# A minibinder against a DUF6950 domain-containing protein

The surface that the binder covers on this DUF6950 domain-containing protein takes in a strand, its neighboring loops and strands, and one face of a helix. The 65-residue binder lays a short strand of its own along the target's strand, with two helices making further contacts. All structures and effects on binding here are computed estimates, untested by experiment.

Target sequence: MTQPSELSRAEQLQAFIMAVEGKPVEWGRDDCTAWAADWVTEITGKEVPRLGSYSTLDEAHTIIDEAGGLDVLWSMALAPLSIYETPFEPQLGDVGIVNTSRLGHVGVIFAQDGVALWRSFQGTALIRPRARDIVKVWALPA

Starting binder sequence: MSLEELAREWAKQYNKNNPGMSVEEDPEDPLYKEIIRMAIDVIEAGGSLEEFARKAKAKLFSLLQ

Computed backbone of the complex, before any changes:
């Protein structure tokens, strides 16, 4: 489905976040990794491959651990789409991995003012990660 | 219960009542610290949890614009 032609990236992101407000997470379908992948597809039109079959958080962690890390999986999925890591400050709409004290590495979408969000059990959760907690950022094409 | 402990409880209650858009409860995270400061300010002004919740929700939405 195409977005209305005049939405800014910020407006598209706000709509994308609000679409999951109050919705229980479906592991393997719209968890933090799948949700970020859907955002990349929304903005770029490129199909992002899935991590495989899983239906629980524990199963997702097993897949990630066996691959060698979430950053490895995201690099493998995004590089063939010409979506590359950047060493620079995240911009609104970029995707990345942050290290959290409670959940370890999580996949996020960056918003403005240094904010990042991930798909939580019933919607999204927000942080403002410190630079040392940002593991990797992929810049979305303009 | 200290003022900071009460503010943390208010933030926890906010997240429980607003699971669609919540703040990560990490004491070292700058956004969480901003939310805790907001809660403290409302408590010190004699305001309610409901007033804090409205302000916190408005703040979180403003970060998406």

Every change is made in the binder. Each trial is compared with the baseline, the best design up to that point.

## Trial 1: D29W/L63T

Binder Asp29, in a loop, rests against target Ile127 and hydrogen-bonds to the backbone of target Arg128. Binder Leu63, in the third helix, touches target Val115. D29W/L63T, compared with the baseline, produces much looser predicted binding.

The variant cannot be placed reliably on the target, so its contacts are unknown. Either change could be responsible, and both are dropped.

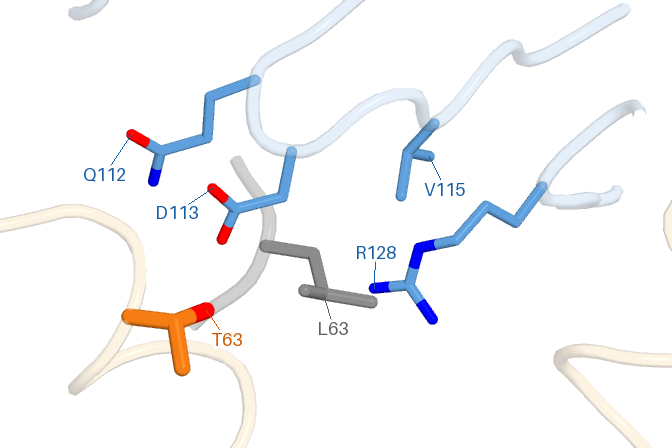
L63T, with the variant laid onto the earlier design's pose near target Gln112, Asp113 and Val115; close-ups show the old side chain in gray, the new one in orange and target residues in blue. Each close-up shows one of several predicted models, with close polar atoms joined by dashes; a bond that most other predictions lack is treated as absent in the text.

## Trial 2: S22T

Binder Ser22 lies in the short strand and pairs, backbone to backbone, with target Thr124 and Leu126. The S22T variant is predicted to engage the target more strongly than the baseline does.

Thr22 keeps the pairing and adds a hydrogen bond to the backbone of target Thr124. Threonine's branched side chain also favors strand geometry, which may steady this segment. S22T joins the baseline.

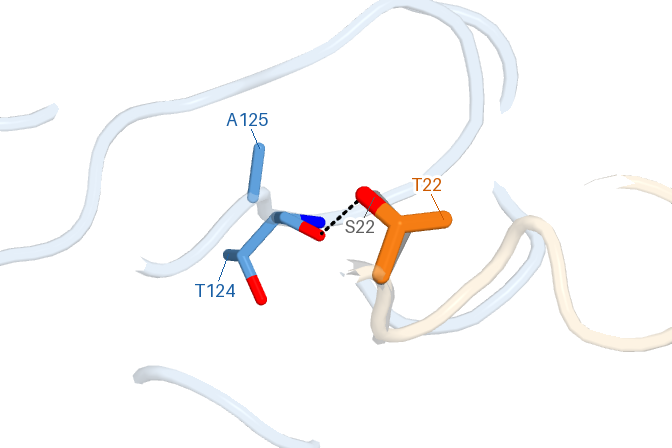
S22T beside target Thr124 and Ala125.

## Trial 3: L60R/L63I

In the binder's third helix, Leu60 meets target Leu126 and Leu63 meets target Val115. In silico, the L60R/L63I variant's affinity declines sharply relative to the baseline.

Ile63 still reaches Val115, but Arg60 only grazes Leu126. Binder Thr22 loses its added hydrogen bond, and binder Lys59 comes near the like-charged target Arg128. Trading a hydrophobic contact for a charge is a plausible cost, though neither change is tested alone. Both are discarded.

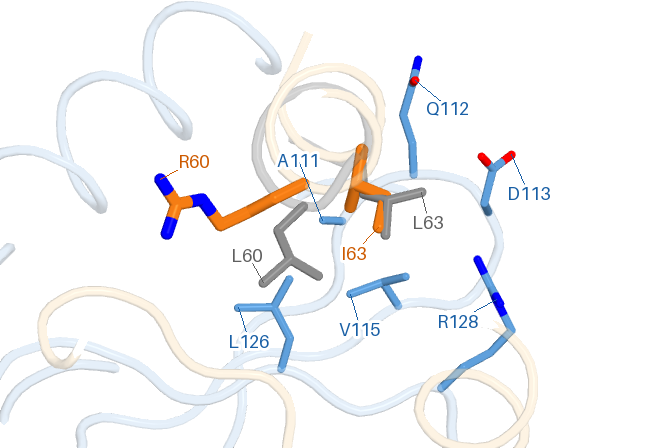
L60R/L63I with target Gln112, Val115, Leu126 and Arg128.

## Trial 4: T22E/L60A

Binder Thr22 pairs with the target strand and has an additional hydrogen bond to the backbone of target Thr124, while binder Leu60 leans on target Leu126. Compared with the baseline, T22E/L60A produces looser predicted binding.

Glu22 keeps the pairing and touches target Ala125 but lacks the additional bond. Ala60 hardly reaches Leu126. Either loss could account for the result, and the baseline stays.

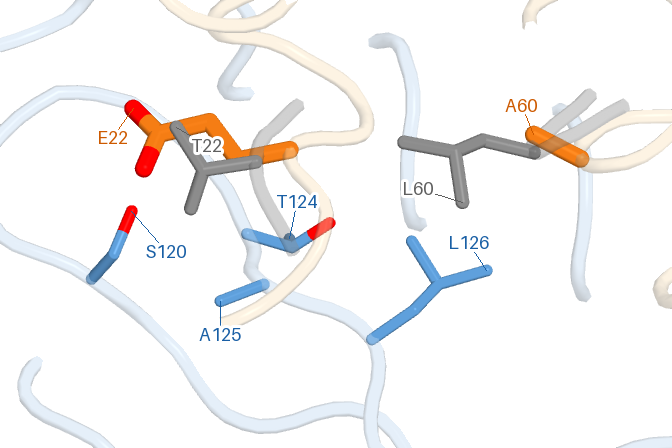
T22E/L60A with target Thr124, Ala125 and Leu126.

## Trial 5: R37K

Binder Arg37, in the second helix, has no lasting contact with the target. The R37K variant is predicted to engage the target about as strongly as the baseline does.

Lys37 makes no lasting contact either. Exchanging one positive side chain for another away from the interface presumably alters little. Arg37 is retained.

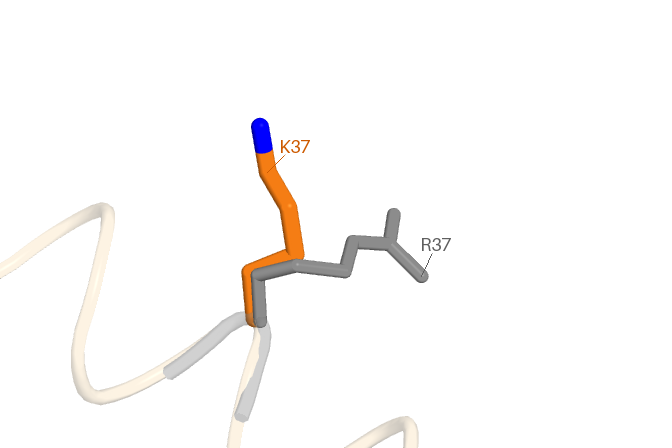
R37K, with no target residue close enough to be drawn.

## Trial 6: D29I

Binder Asp29 touches target Ile127 and hydrogen-bonds to the backbone of target Arg128. In silico, the D29I variant's affinity falls far below the baseline's.

Ile29 preserves the Ile127 contact, but its hydrocarbon side chain cannot form the hydrogen bond. Neighboring binder Pro30 also comes away from Arg128. This suggests that a polar group here helps hold the loop against the target. Asp29 stays.

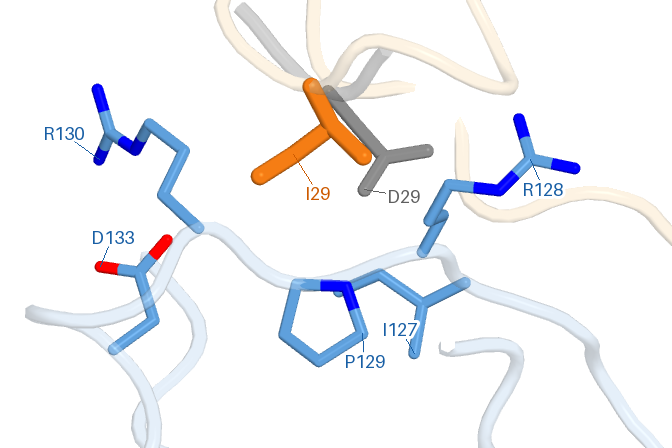
D29I near target Ile127, Arg128 and Pro129.

## Trial 7: L31Q

Binder Leu31, near the start of the second helix, nestles against target Leu126 and Ile127. L31Q produces much looser predicted binding than the baseline.

Gln31 still touches Leu126 and gains a hydrogen bond to target Arg128, but loses Ile127. The new bond probably cannot repay the cost of putting a polar amide on a hydrophobic patch. The change is dropped.

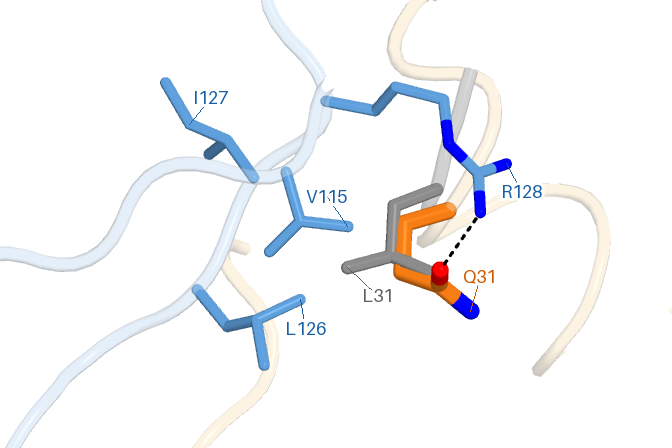
L31Q with target Leu126, Ile127 and Arg128.

## Trial 8: M21Y/D29V

Binder Met21, in the short strand, only brushes target Ile17, Met18, Thr124 and Leu126. Binder Asp29 has its contact with target Ile127 and its bond to the target Arg128 backbone. The M21Y/D29V variant is predicted to engage the target far less strongly than the baseline does.

No dependable bound arrangement emerges. Valine, like isoleucine, has no side-chain group for that bond, but the bulky tyrosine may also contribute. Neither change is kept.

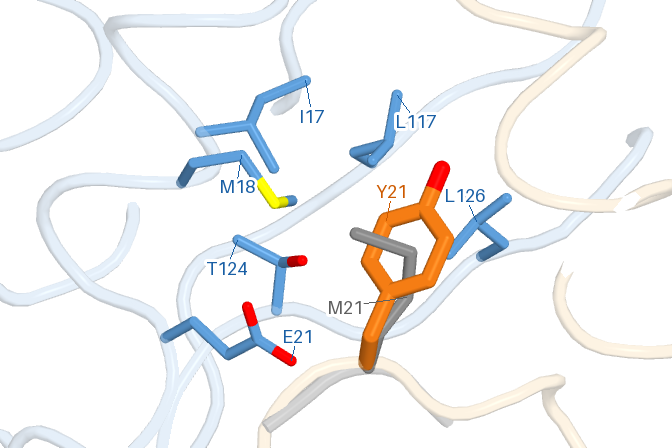
M21Y near target Ile17, Met18, Thr124 and Leu126.

## Trial 9: L31V

Binder Leu31 covers target Leu126 and Ile127. In silico, the L31V variant's affinity drops steeply from the baseline's.

Val31 loses both partners and touches target Arg128 instead, while binder Asp26 loses its hydrogen bond to target Ser101. Taken with L31Q, this suggests that the site needs both leucine's reach and its nonpolar character. Leu31 remains.

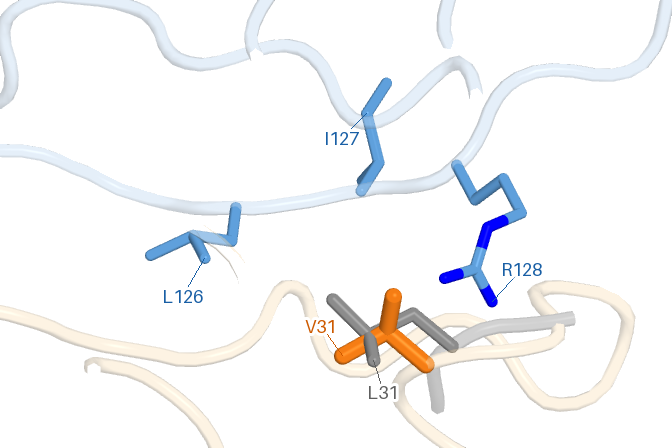
L31V beside target Leu126, Ile127 and Arg128.

## Trial 10: E28Q/L60Y

Binder Glu28, in a loop, forms a salt bridge with target Arg130, and binder Leu60 touches target Leu126. Compared with the baseline, E28Q/L60Y produces much looser predicted binding.

Neutral Gln28 gives up the salt bridge. Tyr60 keeps the Leu126 contact and adds a hydrogen bond to target Thr124. The lost charge pair or an awkward fit of the larger ring could outweigh that gain, but the trial cannot separate them. The baseline stays.

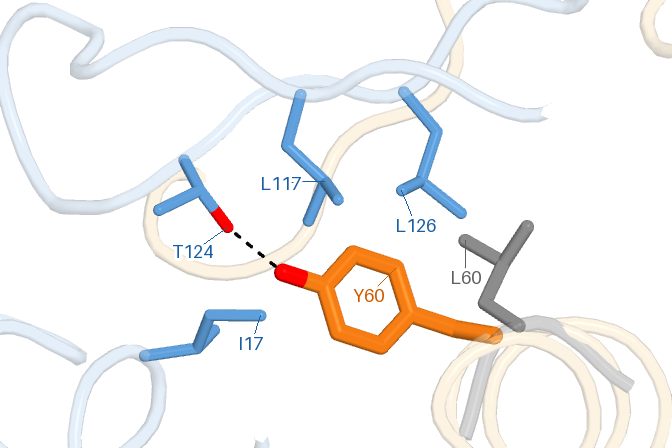
L60Y with target Ile17, Leu117, Thr124 and Leu126.

## Trial 11: L64K

Binder Leu64, at the end of the third helix, sits against target Ile17. The L64K variant is predicted to engage the target less strongly than the baseline does.

Lys64 retains that contact and also reaches target Leu117. Both partners are hydrophobic, so the likely penalty is a charge partly shielded from water with no salt bridge to compensate. Leu64 is kept.

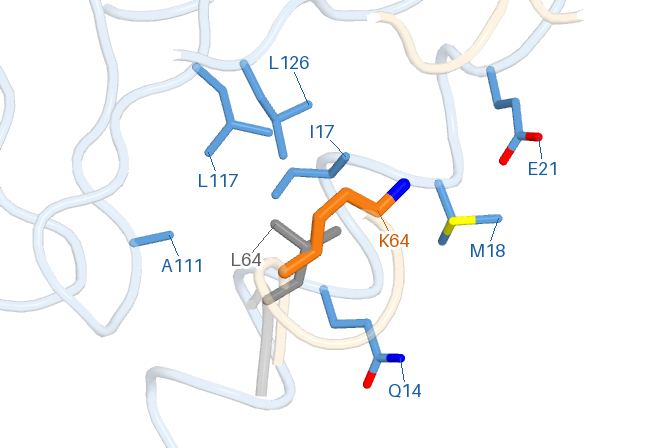
L64K among target Gln14, Ile17, Met18 and Leu117.

## Trial 12: D29S

Binder Asp29 lies against target Ile127 while bonding to the backbone of target Arg128. In silico, the D29S variant's affinity declines relative to the baseline.

Ser29 keeps the hydrogen bond but loses Ile127, and the bond from binder Asp26 to target Ser101 disappears. The setback is milder than with isoleucine. Aspartate, which stays, may suit the site because it supplies both contacts, along with a negative charge near target arginines.

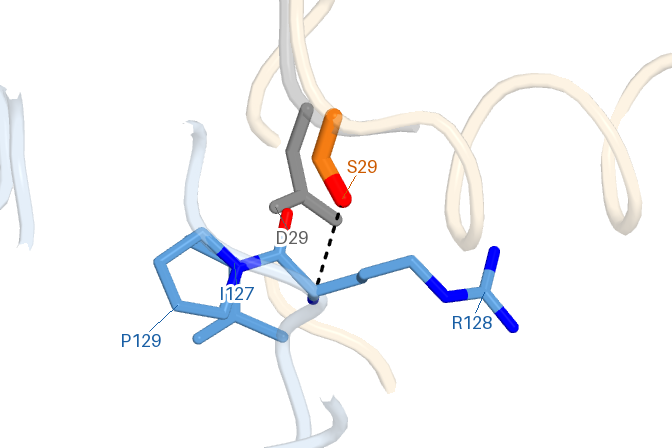
D29S with target Ile127, Arg128 and Pro129.

## Trial 13: G20M/L63A

Binder Gly20, in the loop before the strand, makes a backbone hydrogen bond with target Thr124. Binder Leu63 touches target Val115. G20M/L63A, compared with the baseline, produces tighter predicted binding.

Met20 keeps the backbone bond and spreads over target Ile17, Met18, Val20 and Glu21. Ala63 still touches Val115 and gains a backbone bond with target Gln112. Binder Pro19 also bonds to target Thr124, while binder Glu28 loses its salt bridge.

Covering a largely hydrophobic surface that glycine leaves bare is an attractive explanation, though neither change is isolated. Both enter the baseline.

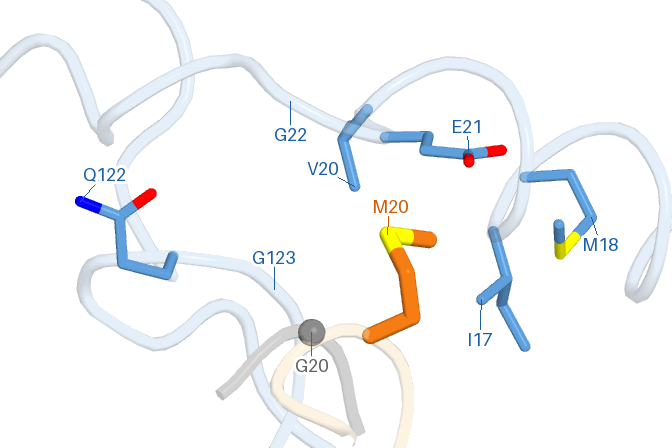
G20M beside target Ile17, Met18, Val20 and Glu21.

## Trial 14: A63F

Binder Ala63 touches target Val115 and shares a backbone hydrogen bond with target Gln112. The A63F variant is predicted to engage the target more strongly than the baseline does.

Phe63 keeps both interactions and extends to target Asp113. Its flat, rigid ring may fit this surface more closely than alanine's methyl group does. A63F is carried forward.

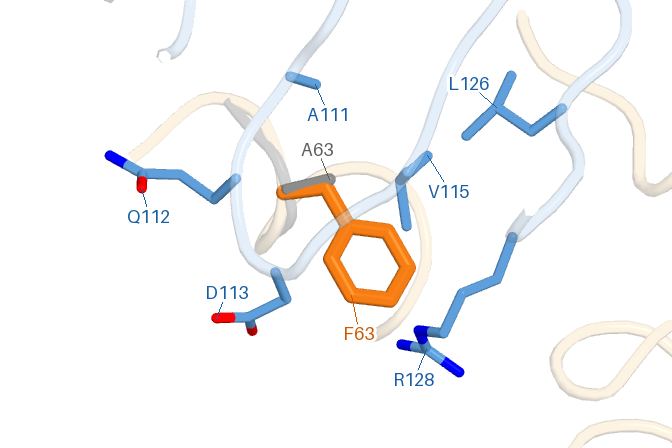
A63F with target Gln112, Asp113 and Val115.

## Trial 15: M20L/F63V

Binder Met20 covers target Ile17, Met18, Val20 and Glu21. Binder Phe63 touches target Asp113 and Val115 and bonds to the backbone of target Gln112. In silico, the M20L/F63V variant's affinity is roughly on par with the baseline.

Leu20 reproduces methionine's contacts. Val63 keeps Val115 and the backbone bond, but leans on target Ala111 and Gln112 in place of Asp113. Both sites seem to accept another hydrophobic residue, although opposing effects could be canceling. The baseline is unchanged.

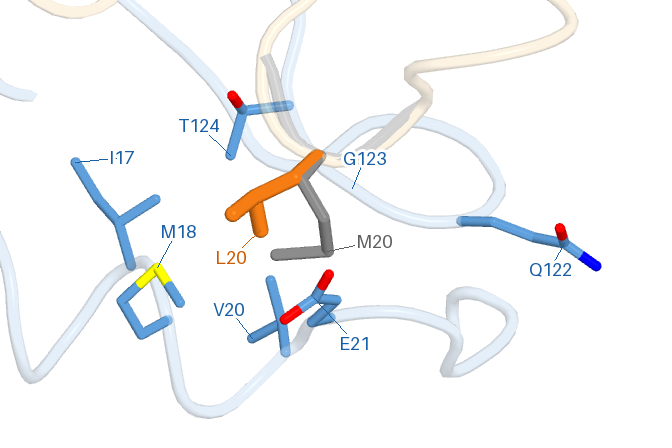
M20L near target Ile17, Met18, Val20 and Glu21.

## Trial 16: F61M

Binder Phe61, in the third helix, rests on target Met18. Compared with the baseline, F61M produces about equivalent predicted binding.

Met61 touches target Gln14 instead, and binder Met20 loses contact with target Ile17 and Val20. The ring appears dispensable, perhaps because this part of the interface can rearrange at little cost. Phe61 stays.

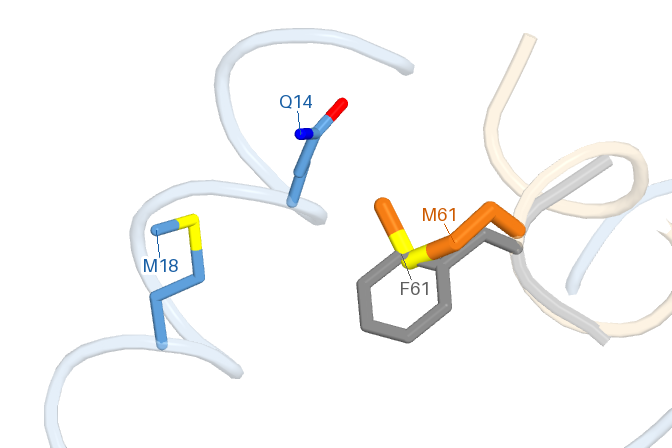
F61M with target Gln14 and Met18.

## Trial 17: D29E/Q65F

Binder Asp29 touches target Ile127 and bonds to the target Arg128 backbone. The backbone of the binder's last residue, Gln65, hydrogen-bonds to target Gln112. The D29E/Q65F variant is predicted to engage the target less strongly than the baseline does.

Glu29 keeps the charge and the Ile127 contact but misses the hydrogen bond, possibly because it is too long. Phe65 trades the Gln112 bond for contact with target Gln14 and Met18. Either change may be at fault, and neither is adopted.

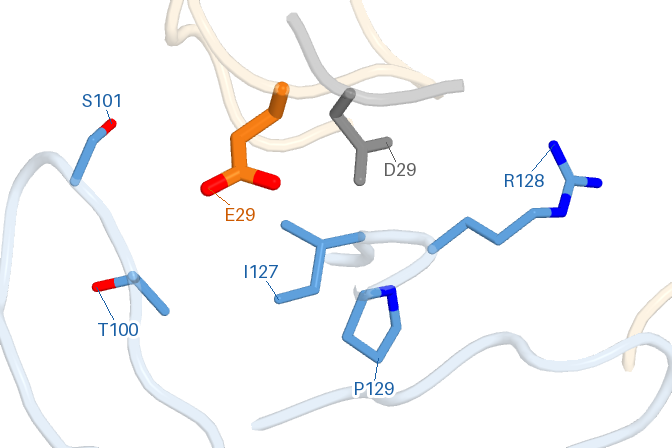
D29E near target Ser101, Ile127 and Arg128.

## Trial 18: F63M

Binder Phe63 lies against target Asp113 and Val115, with a backbone bond to target Gln112. In silico, the F63M variant's affinity falls far below the baseline's.

Met63 has the same partners, so the contacts do not explain the drop. Methionine's flexibility might be a cost compared with the more constrained phenylalanine or valine, but that is conjecture. Phe63 is retained.

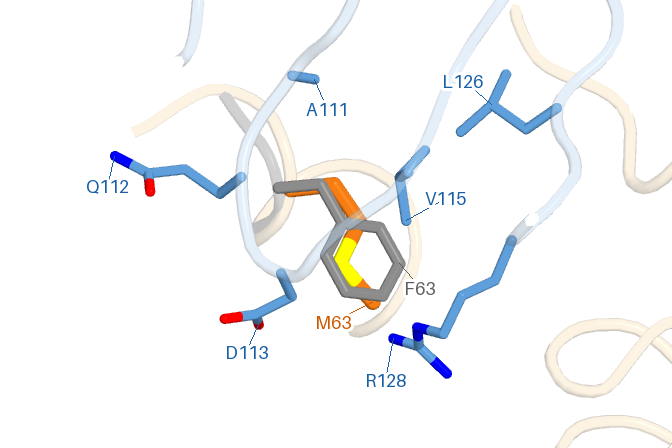
F63M with target Gln112, Asp113 and Val115.

## The final design

The best design overall comes from trial 14 and carries G20M/S22T/L63F relative to the start. Its predicted binding is far stronger than the starting binder's, and its interface is modeled with confidence.

Final binder sequence: MSLEELAREWAKQYNKNNPMMTVEEDPEDPLYKEIIRMAIDVIEAGGSLEEFARKAKAKLFSFLQ

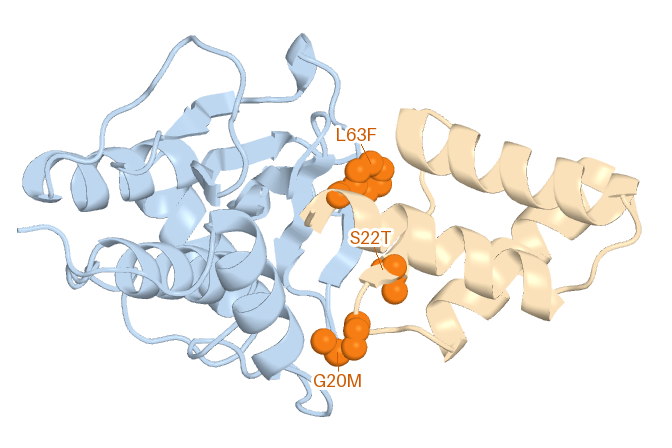
The whole final complex, with the target in pale blue, the binder in pale orange and the side chains that differ from the start as orange spheres.

## What the target wants from a binder

The predictions favor a binder that pairs its backbone with target Thr124 and Leu126, with threonine at binder position 22 adding a hydrogen bond. Further along, they favor aspartate at binder position 29, short and polar enough to bond to the target Arg128 backbone while touching Ile127. Leucine at binder position 31 covers target Leu126 and Ile127. Binder Glu24 and Glu34 form salt bridges with target Arg102 and Arg128, though no trial tests them.

Elsewhere the models prefer nonpolar side chains. Methionine or leucine at binder position 20 covers the target helix around Ile17 and Met18, although both are tested only alongside other changes. Leucines at binder positions 60 and 64 meet target Leu126 and Ile17. At binder position 63, over target Val115, phenylalanine is preferred to alanine, and valine is tolerated together with Leu20. Binder positions 37 and 61 accept the one substitution tried at each.

The computed results argue against a hydrophobic residue at binder position 29, a shorter or polar one at 31, methionine at 63 and lysine at 64. Replacing binder Leu60 also looks risky, though the evidence comes only from paired changes.